The target is the copper chaperone PCu(A)C from Alphaproteobacteria.

Target sequence: MFRRLSLAIFMLTAGLASASCGSPSGELLVENAWARETPEGAPNGAIYLTIRNNTGSDDQLISAASSLARHVGLHTSGEEDGMMRMRPIDSVAIASGSTAQLKPAGDHIMLMGLEKRLEAGTRIPLTLQFEIAGEKTIDVRVIGMTDSPD

Starting nanobody, numbered sequentially: QVQLQESGGGLVQAGGSLKLSCTASGLTSDINAMGWFRQIARKKREFVASIYLVGGKTNYLDSVKGRFIISRDDAKNTLYLQMNSLKPEDTAVYYCAAPPVGGSMGFVDEISYWGQGTQVTVSS

Backbone model:
Amino acid sequence: MFRRLSLAIFMLTAGLASASCGSPSGELLVENAWARETPEGAPNGAIYLTIRNNTGSDDQLISAASSLARHVGLHTSGEEDGMMRMRPIDSVAIASGSTAQLKPAGDHIMLMGLEKRLEAGTRIPLTLQFEIAGEKTIDVRVIGMTDSPD
Amino acid sequence: QVQLQESGGGLVQAGGSLKLSCTASGLTSDINAMGWFRQIARKKREFVASIYLVGGKTNYLDSVKGRFIISRDDAKNTLYLQMNSLKPEDTAVYYCAAPPVGGSMGFVDEISYWGQGTQVTVSS
Repeated sequence: MFRRLSLAIFMLTAGLASASCGSPSGELLVENAWARETPEGAPNGAIYLTIRNNTGSDDQLISAASSLARHVGLHTSGEEDGMMRMRPIDSVAIASGSTAQLKPAGDHIMLMGLEKRLEAGTRIPLTLQFEIAGEKTIDVRVIGMTDSPD
Repeated sequence: QVQLQESGGGLVQAGGSLKLSCTASGLTSDINAMGWFRQIARKKREFVASIYLVGGKTNYLDSVKGRFIISRDDAKNTLYLQMNSLKPEDTAVYYCAAPPVGGSMGFVDEISYWGQGTQVTVSS
């Protein structure tokens, strides 16, 4: 006579369906941006810098812009048939957890059709466009002909 | 694109003179400086002399100052190194060199364009 005790243990298996997404553990940093001064009337300049990708995703530098030049392009230098050649490229790849260095005799940002010469001791703004990180505006220090960039 | 070709090397007695030439082709207005490096056997290349292509400012390695004269002929796209009072210590392969846009002759790692080199041998 009388009273069922139903102990329904509802095991709520909260399956944490958290796939371990590659969450960004850091940011994409642009460091040590420099250009060397140009002589009066020089048509072009170059910007060199370091990109450190501390994010969880591969990224690419896809373009740059400056009001000081009519056109800004990405270029590489490499040895072909025993000779160093410079050519335009569409992007600079920066794998997750890696560093890309834009340096003389390598990859660089070309300022084409300078409106005025680059003067040592000045700073110029540069806007960079990354595929994933988006837009970043940086200051580029202009160094003298014999100055070390480091 | 940019090609550098040296000539004028050879064998000379101590106290003698040589004039090196470097013919450049494919130069763009991006190149702001040119110069010379040398490589003594089994050593790193060392800076010898440079000239700015605008304004003509020159720089020299201290040990060659007053003996070597860098100059250029704009019409021929030719760089020269007049080497006087040569010493056995000047024996080396001499390289014509240029940095890329924004590079400096003062830093060997910033040089993009190298000639093939010309041997200079100074006998005692």

All structures and mutation effects described here come from computational prediction, not measurement.

## Mutant 1

What do N32V/P100F, in CDR1 and CDR3, do to the starting nanobody, our first reference?

Prediction: The effect on affinity is negative. V32 keeps the asparagine's contact with target P39, while F100 trades target P104 for S77, M86 and H108. Nearby, binder G102 loses its backbone hydrogen bond to target R36, which may outweigh the new packing.

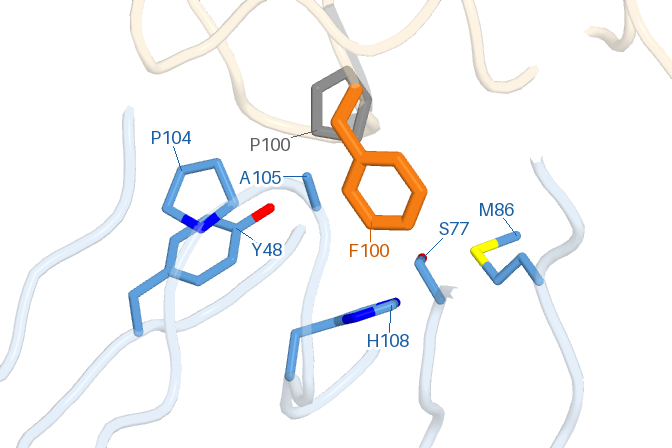
P100F near target S77, M86 and H108, with the old side chain gray, the new one orange and target residues blue. The close-ups each come from a single predicted structure, whose polar contacts are dashed; the text counts only contacts that most of the models share.

## Mutant 2

How does the reference respond to smaller CDR3 side chains, S104A/Y113N?

Prediction: Computed affinity falls, and the mutant cannot be placed reliably on the target. Alanine lacks the hydroxyl that bonds to the backbone of target M145, and asparagine lacks the ring resting on target M84. Either loss could matter.

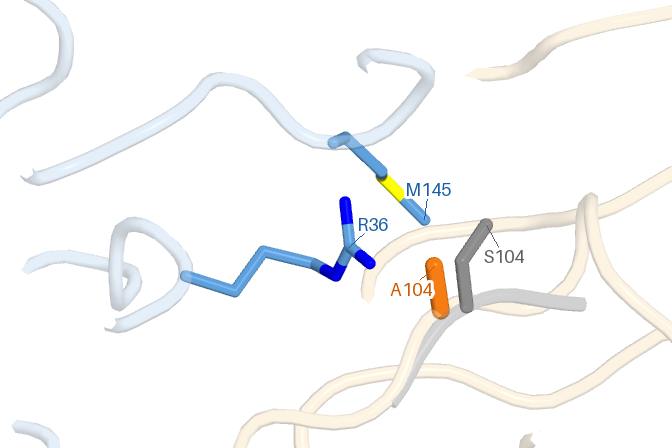
S104A beside target R36 and M145.

## Mutant 3

What follows from V101I/S112R, both in CDR3?

Prediction: This is a far poorer predicted binder, with no dependable binding mode. V101 fits against target G45, A46 and M110, while S112 only grazes target M84 and A105. Either larger replacement might crowd its site.

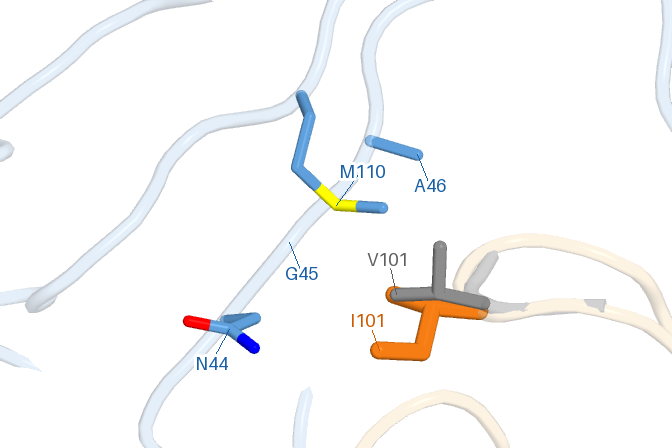
V101I beside target G45, A46 and M110.

## Mutant 4

What about V101W alone?

Prediction: Expected affinity drops sharply, and the complex becomes uncertain. Valine lies close to the target's main chain, with its own backbone hydrogen-bonded to target Y48. There is probably too little room for an indole ring.

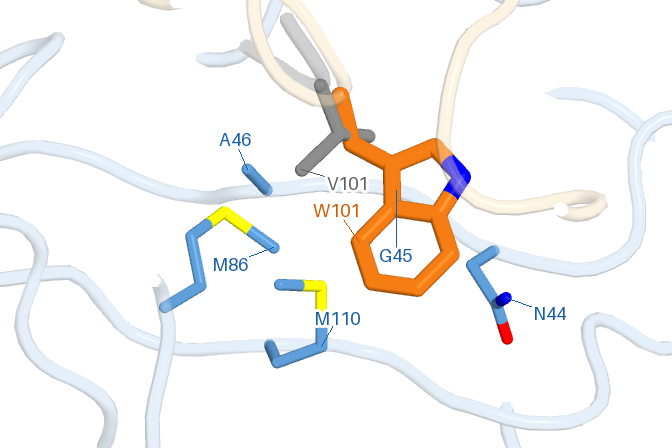
V101W among target G45, A46, M86 and M110.

## Mutant 5

What happens when G102Q gives the next residue a side chain?

Prediction: The mutant greatly underperforms in silico and finds no clear orientation. G102 hydrogen-bonds to target R36 through its backbone, an approach that may require glycine's small size or flexibility.

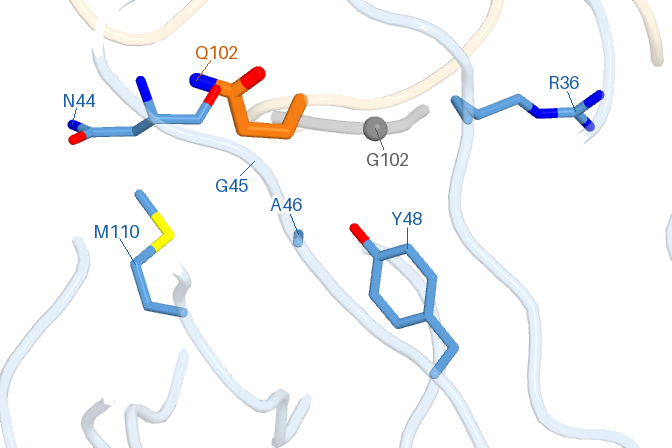
G102Q near target R36, G45 and Y48.

## Mutant 6

How do two added negative charges, S29D/S104D, affect binding?

Prediction: They are expected to reduce affinity severely, and no trustworthy complex emerges. In the reference, S29 touches target P43, and S104 bonds to the backbone of target M145. Aspartate cannot donate a hydrogen bond as serine can, and its charge may be awkward to bury even beside target R36.

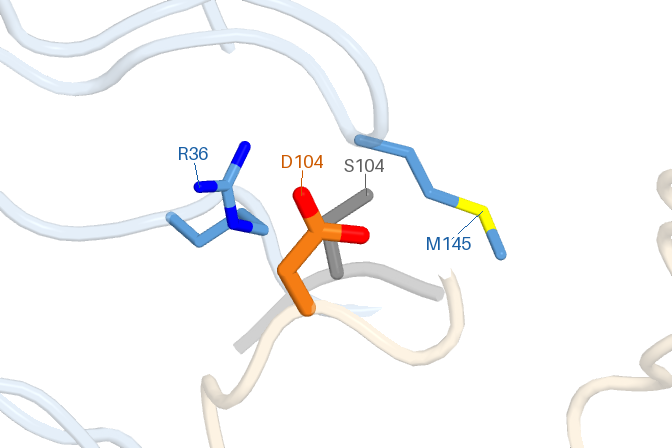
S104D next to target R36 and M145.

## Mutant 7

And if that CDR3 aspartate has a different partner, in S104D/F107Y?

Prediction: The computed effect is again strongly negative, with the binding geometry unresolved. Tyrosine adds a hydroxyl to a ring lying along target T146, D147 and S148. The recurring S104D is a suspect, though neither mutant isolates it.

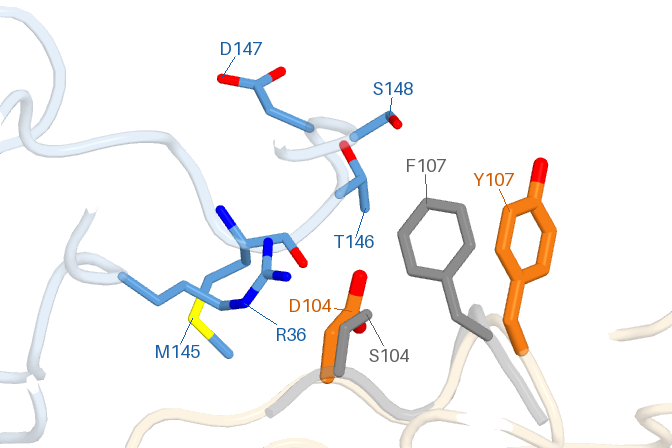
S104D/F107Y laid onto the reference pose, near target R36 and M145 to S148.

## Mutant 8

What do the branched side chains of P100T/S104I bring?

Prediction: Modelled affinity falls steeply, leaving no credible placement. Threonine replaces a rigid proline that rests on target P104. Isoleucine puts nonpolar bulk where serine bonds to target M145. A looser loop, crowding or both could be responsible.

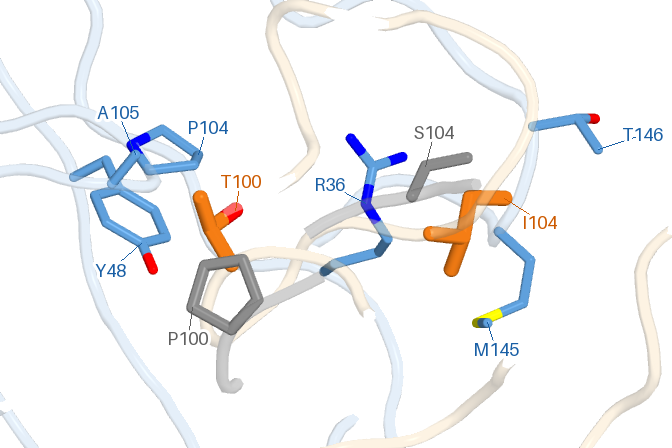
P100T/S104I overlaid on the reference pose, near target R36, P104 and M145.

## Mutant 9

How does P100F/G103A compare with the reference?

Prediction: It is a much poorer predicted binder, and its contacts cannot be assigned. G103 only brushes target R36, so direct contacts explain little. Alanine may restrict the loop's shape, but P100F could also contribute.

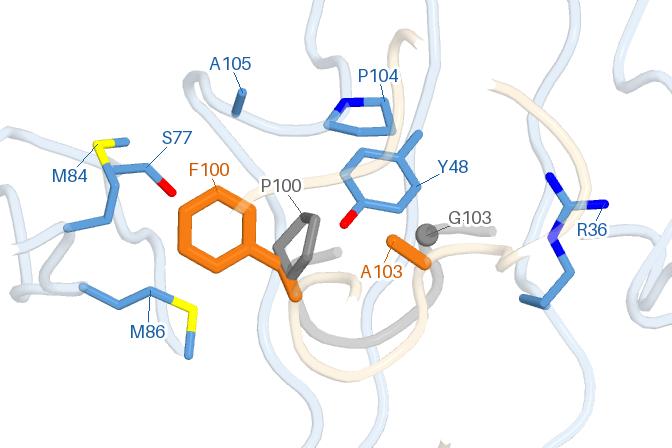
P100F/G103A with target R36, S77, M86 and P104.

## Mutant 10

What if S104G/S112Q removes one side chain and lengthens another?

Prediction: The mutant outperforms the start in silico and becomes the reference. G104 gives up serine's hydrogen bond to target M145, while Q112 settles against target M84, which serine scarcely reached.

The whole nanobody shifts. Its Q3, S29 and D30 lose packing contacts, but its A33 meets target M145, F47 meets target T146, and Y52 hydrogen-bonds to target E37. Glycine may permit this rearrangement, although the two mutations' effects cannot be separated.

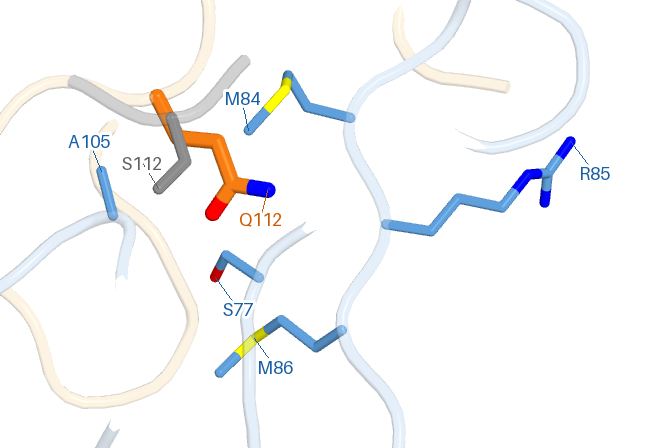
S112Q near target M84, R85 and M86.

## Mutant 11

With S104G/S112Q carried forward, what does D30N/G102R do?

Prediction: Computed affinity plunges, and no reliable pose remains. D30 hydrogen-bonds to target N44, which asparagine could also do. G102 skims target R36, G45, A46 and Y48, so arginine, like glutamine before it, may simply be too large.

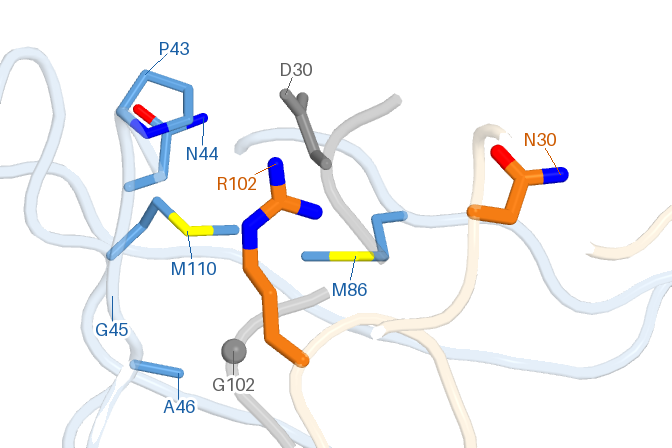
D30N/G102R near target N44, G45 and A46.

## Mutant 12

What comes of exchanging a CDR3 charge for a hydrophobic group with E110L?

Prediction: This single mutation is expected to reduce affinity greatly, and the complex loses definition. Binder E110 forms a salt bridge with target R36 and leans on target P104. Leucine could supply packing but no charge, suggesting that the salt bridge matters.

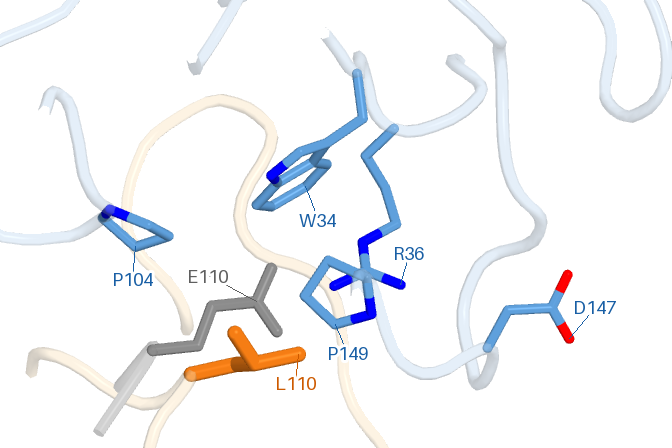
E110L among target W34, R36 and P104.

## Mutant 13

How does Y52F/P100D, spanning CDR2 and CDR3, fare?

Prediction: The effect on modelled affinity is positive, and both mutations join the reference. F52 loses the hydrogen bond to target E37 but still lies against E37, P39 and M145, and adds T38. Where proline made only glancing contacts, D100 hydrogen-bonds to target S77. Binder Q112 also gains a bond to the backbone of target M84. Either mutation may drive the gain.

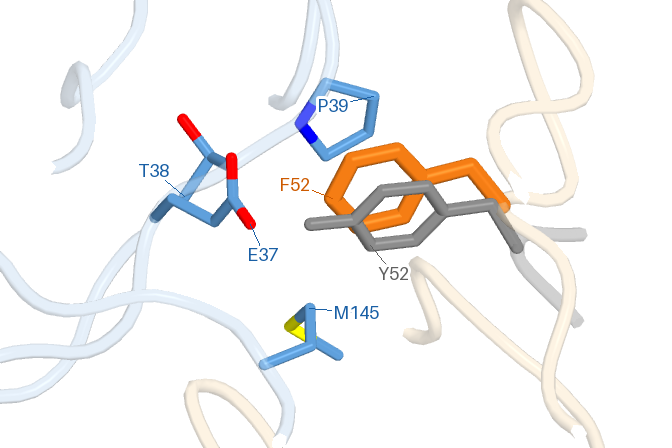
Y52F against target E37, T38, P39 and M145.

## Mutant 14

What is the effect of N32D/G104N on this reference?

Prediction: The mutant underperforms by a wide margin in silico, without a convincing bound arrangement. N32D puts a charge where asparagine touches the nonpolar target P39. G104N restores a side chain near target R36 and M145, where space may be tight.

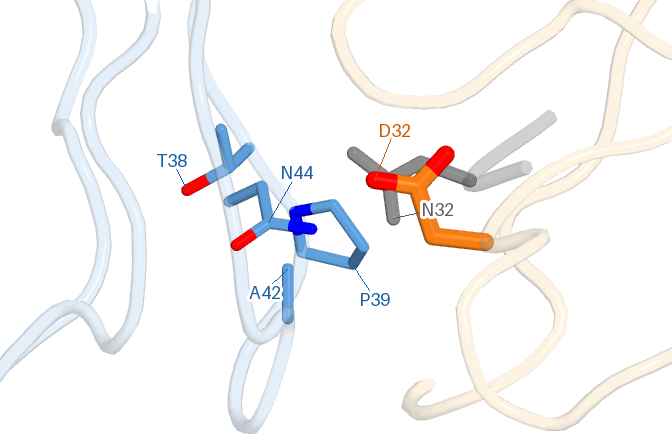
N32D near target T38, P39 and A42.

## Mutant 15

What happens when F107L swaps an aromatic side chain for an aliphatic one?

Prediction: Expected affinity rises, and the mutation is kept. In the reference, F107 rests on target P149, whereas L107 reaches both P149 and W34. The smaller, branched side chain seems to fit this hydrophobic patch better.

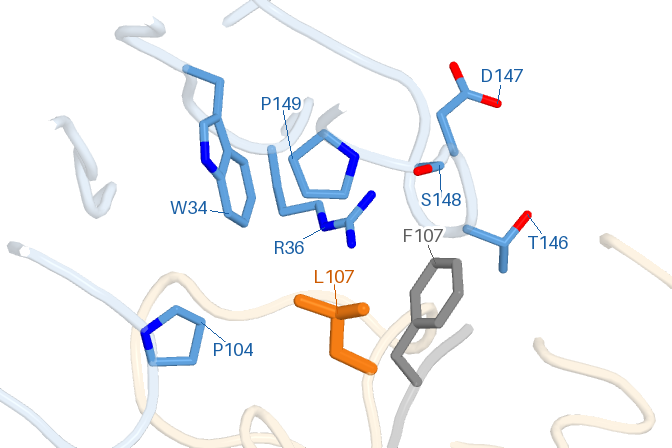
F107L beside target W34 and P149.

## What the target favors

The best design carries Y52F/P100D/S104G/F107L/S112Q and is a far better predicted binder than the start.

Final sequence: QVQLQESGGGLVQAGGSLKLSCTASGLTSDINAMGWFRQIARKKREFVASIFLVGGKTNYLDSVKGRFIISRDDAKNTLYLQMNSLKPEDTAVYYCAAPDVGGGMGLVDEIQYWGQGTQVTVSS

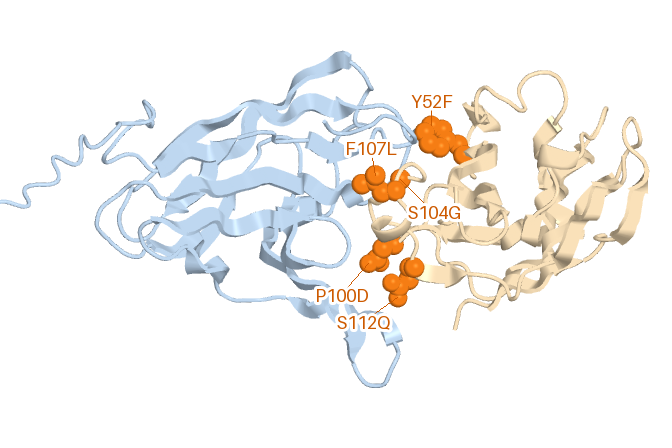
The final complex, with the target pale blue, the binder pale orange and side chains that differ from the start as orange spheres.

The predictions favor an interface led by CDR3: a compact V101 against target N44 and M110, an acidic E110 paired with target R36, and leucine at 107 on target W34 and P149. Binder M105 and G106 hold target M145 through backbone hydrogen bonds. Outside CDR3, F52 covers target E37 to P39 and M145, K57 forms a salt bridge with target E37, and F47 and N59 meet target T146.

Polar D100 and Q112 appear to suit target S77 and M84, though they, like F52 and G104, are supported only as members of pairs. The predictions disfavor extra bulk at binder position 101, large replacements for G102 and loss of the charge at 110. Every mutant with a side chain larger than serine at 104 also fares much worse, always alongside another mutation, so this stretch of the loop is probably best kept small and flexible.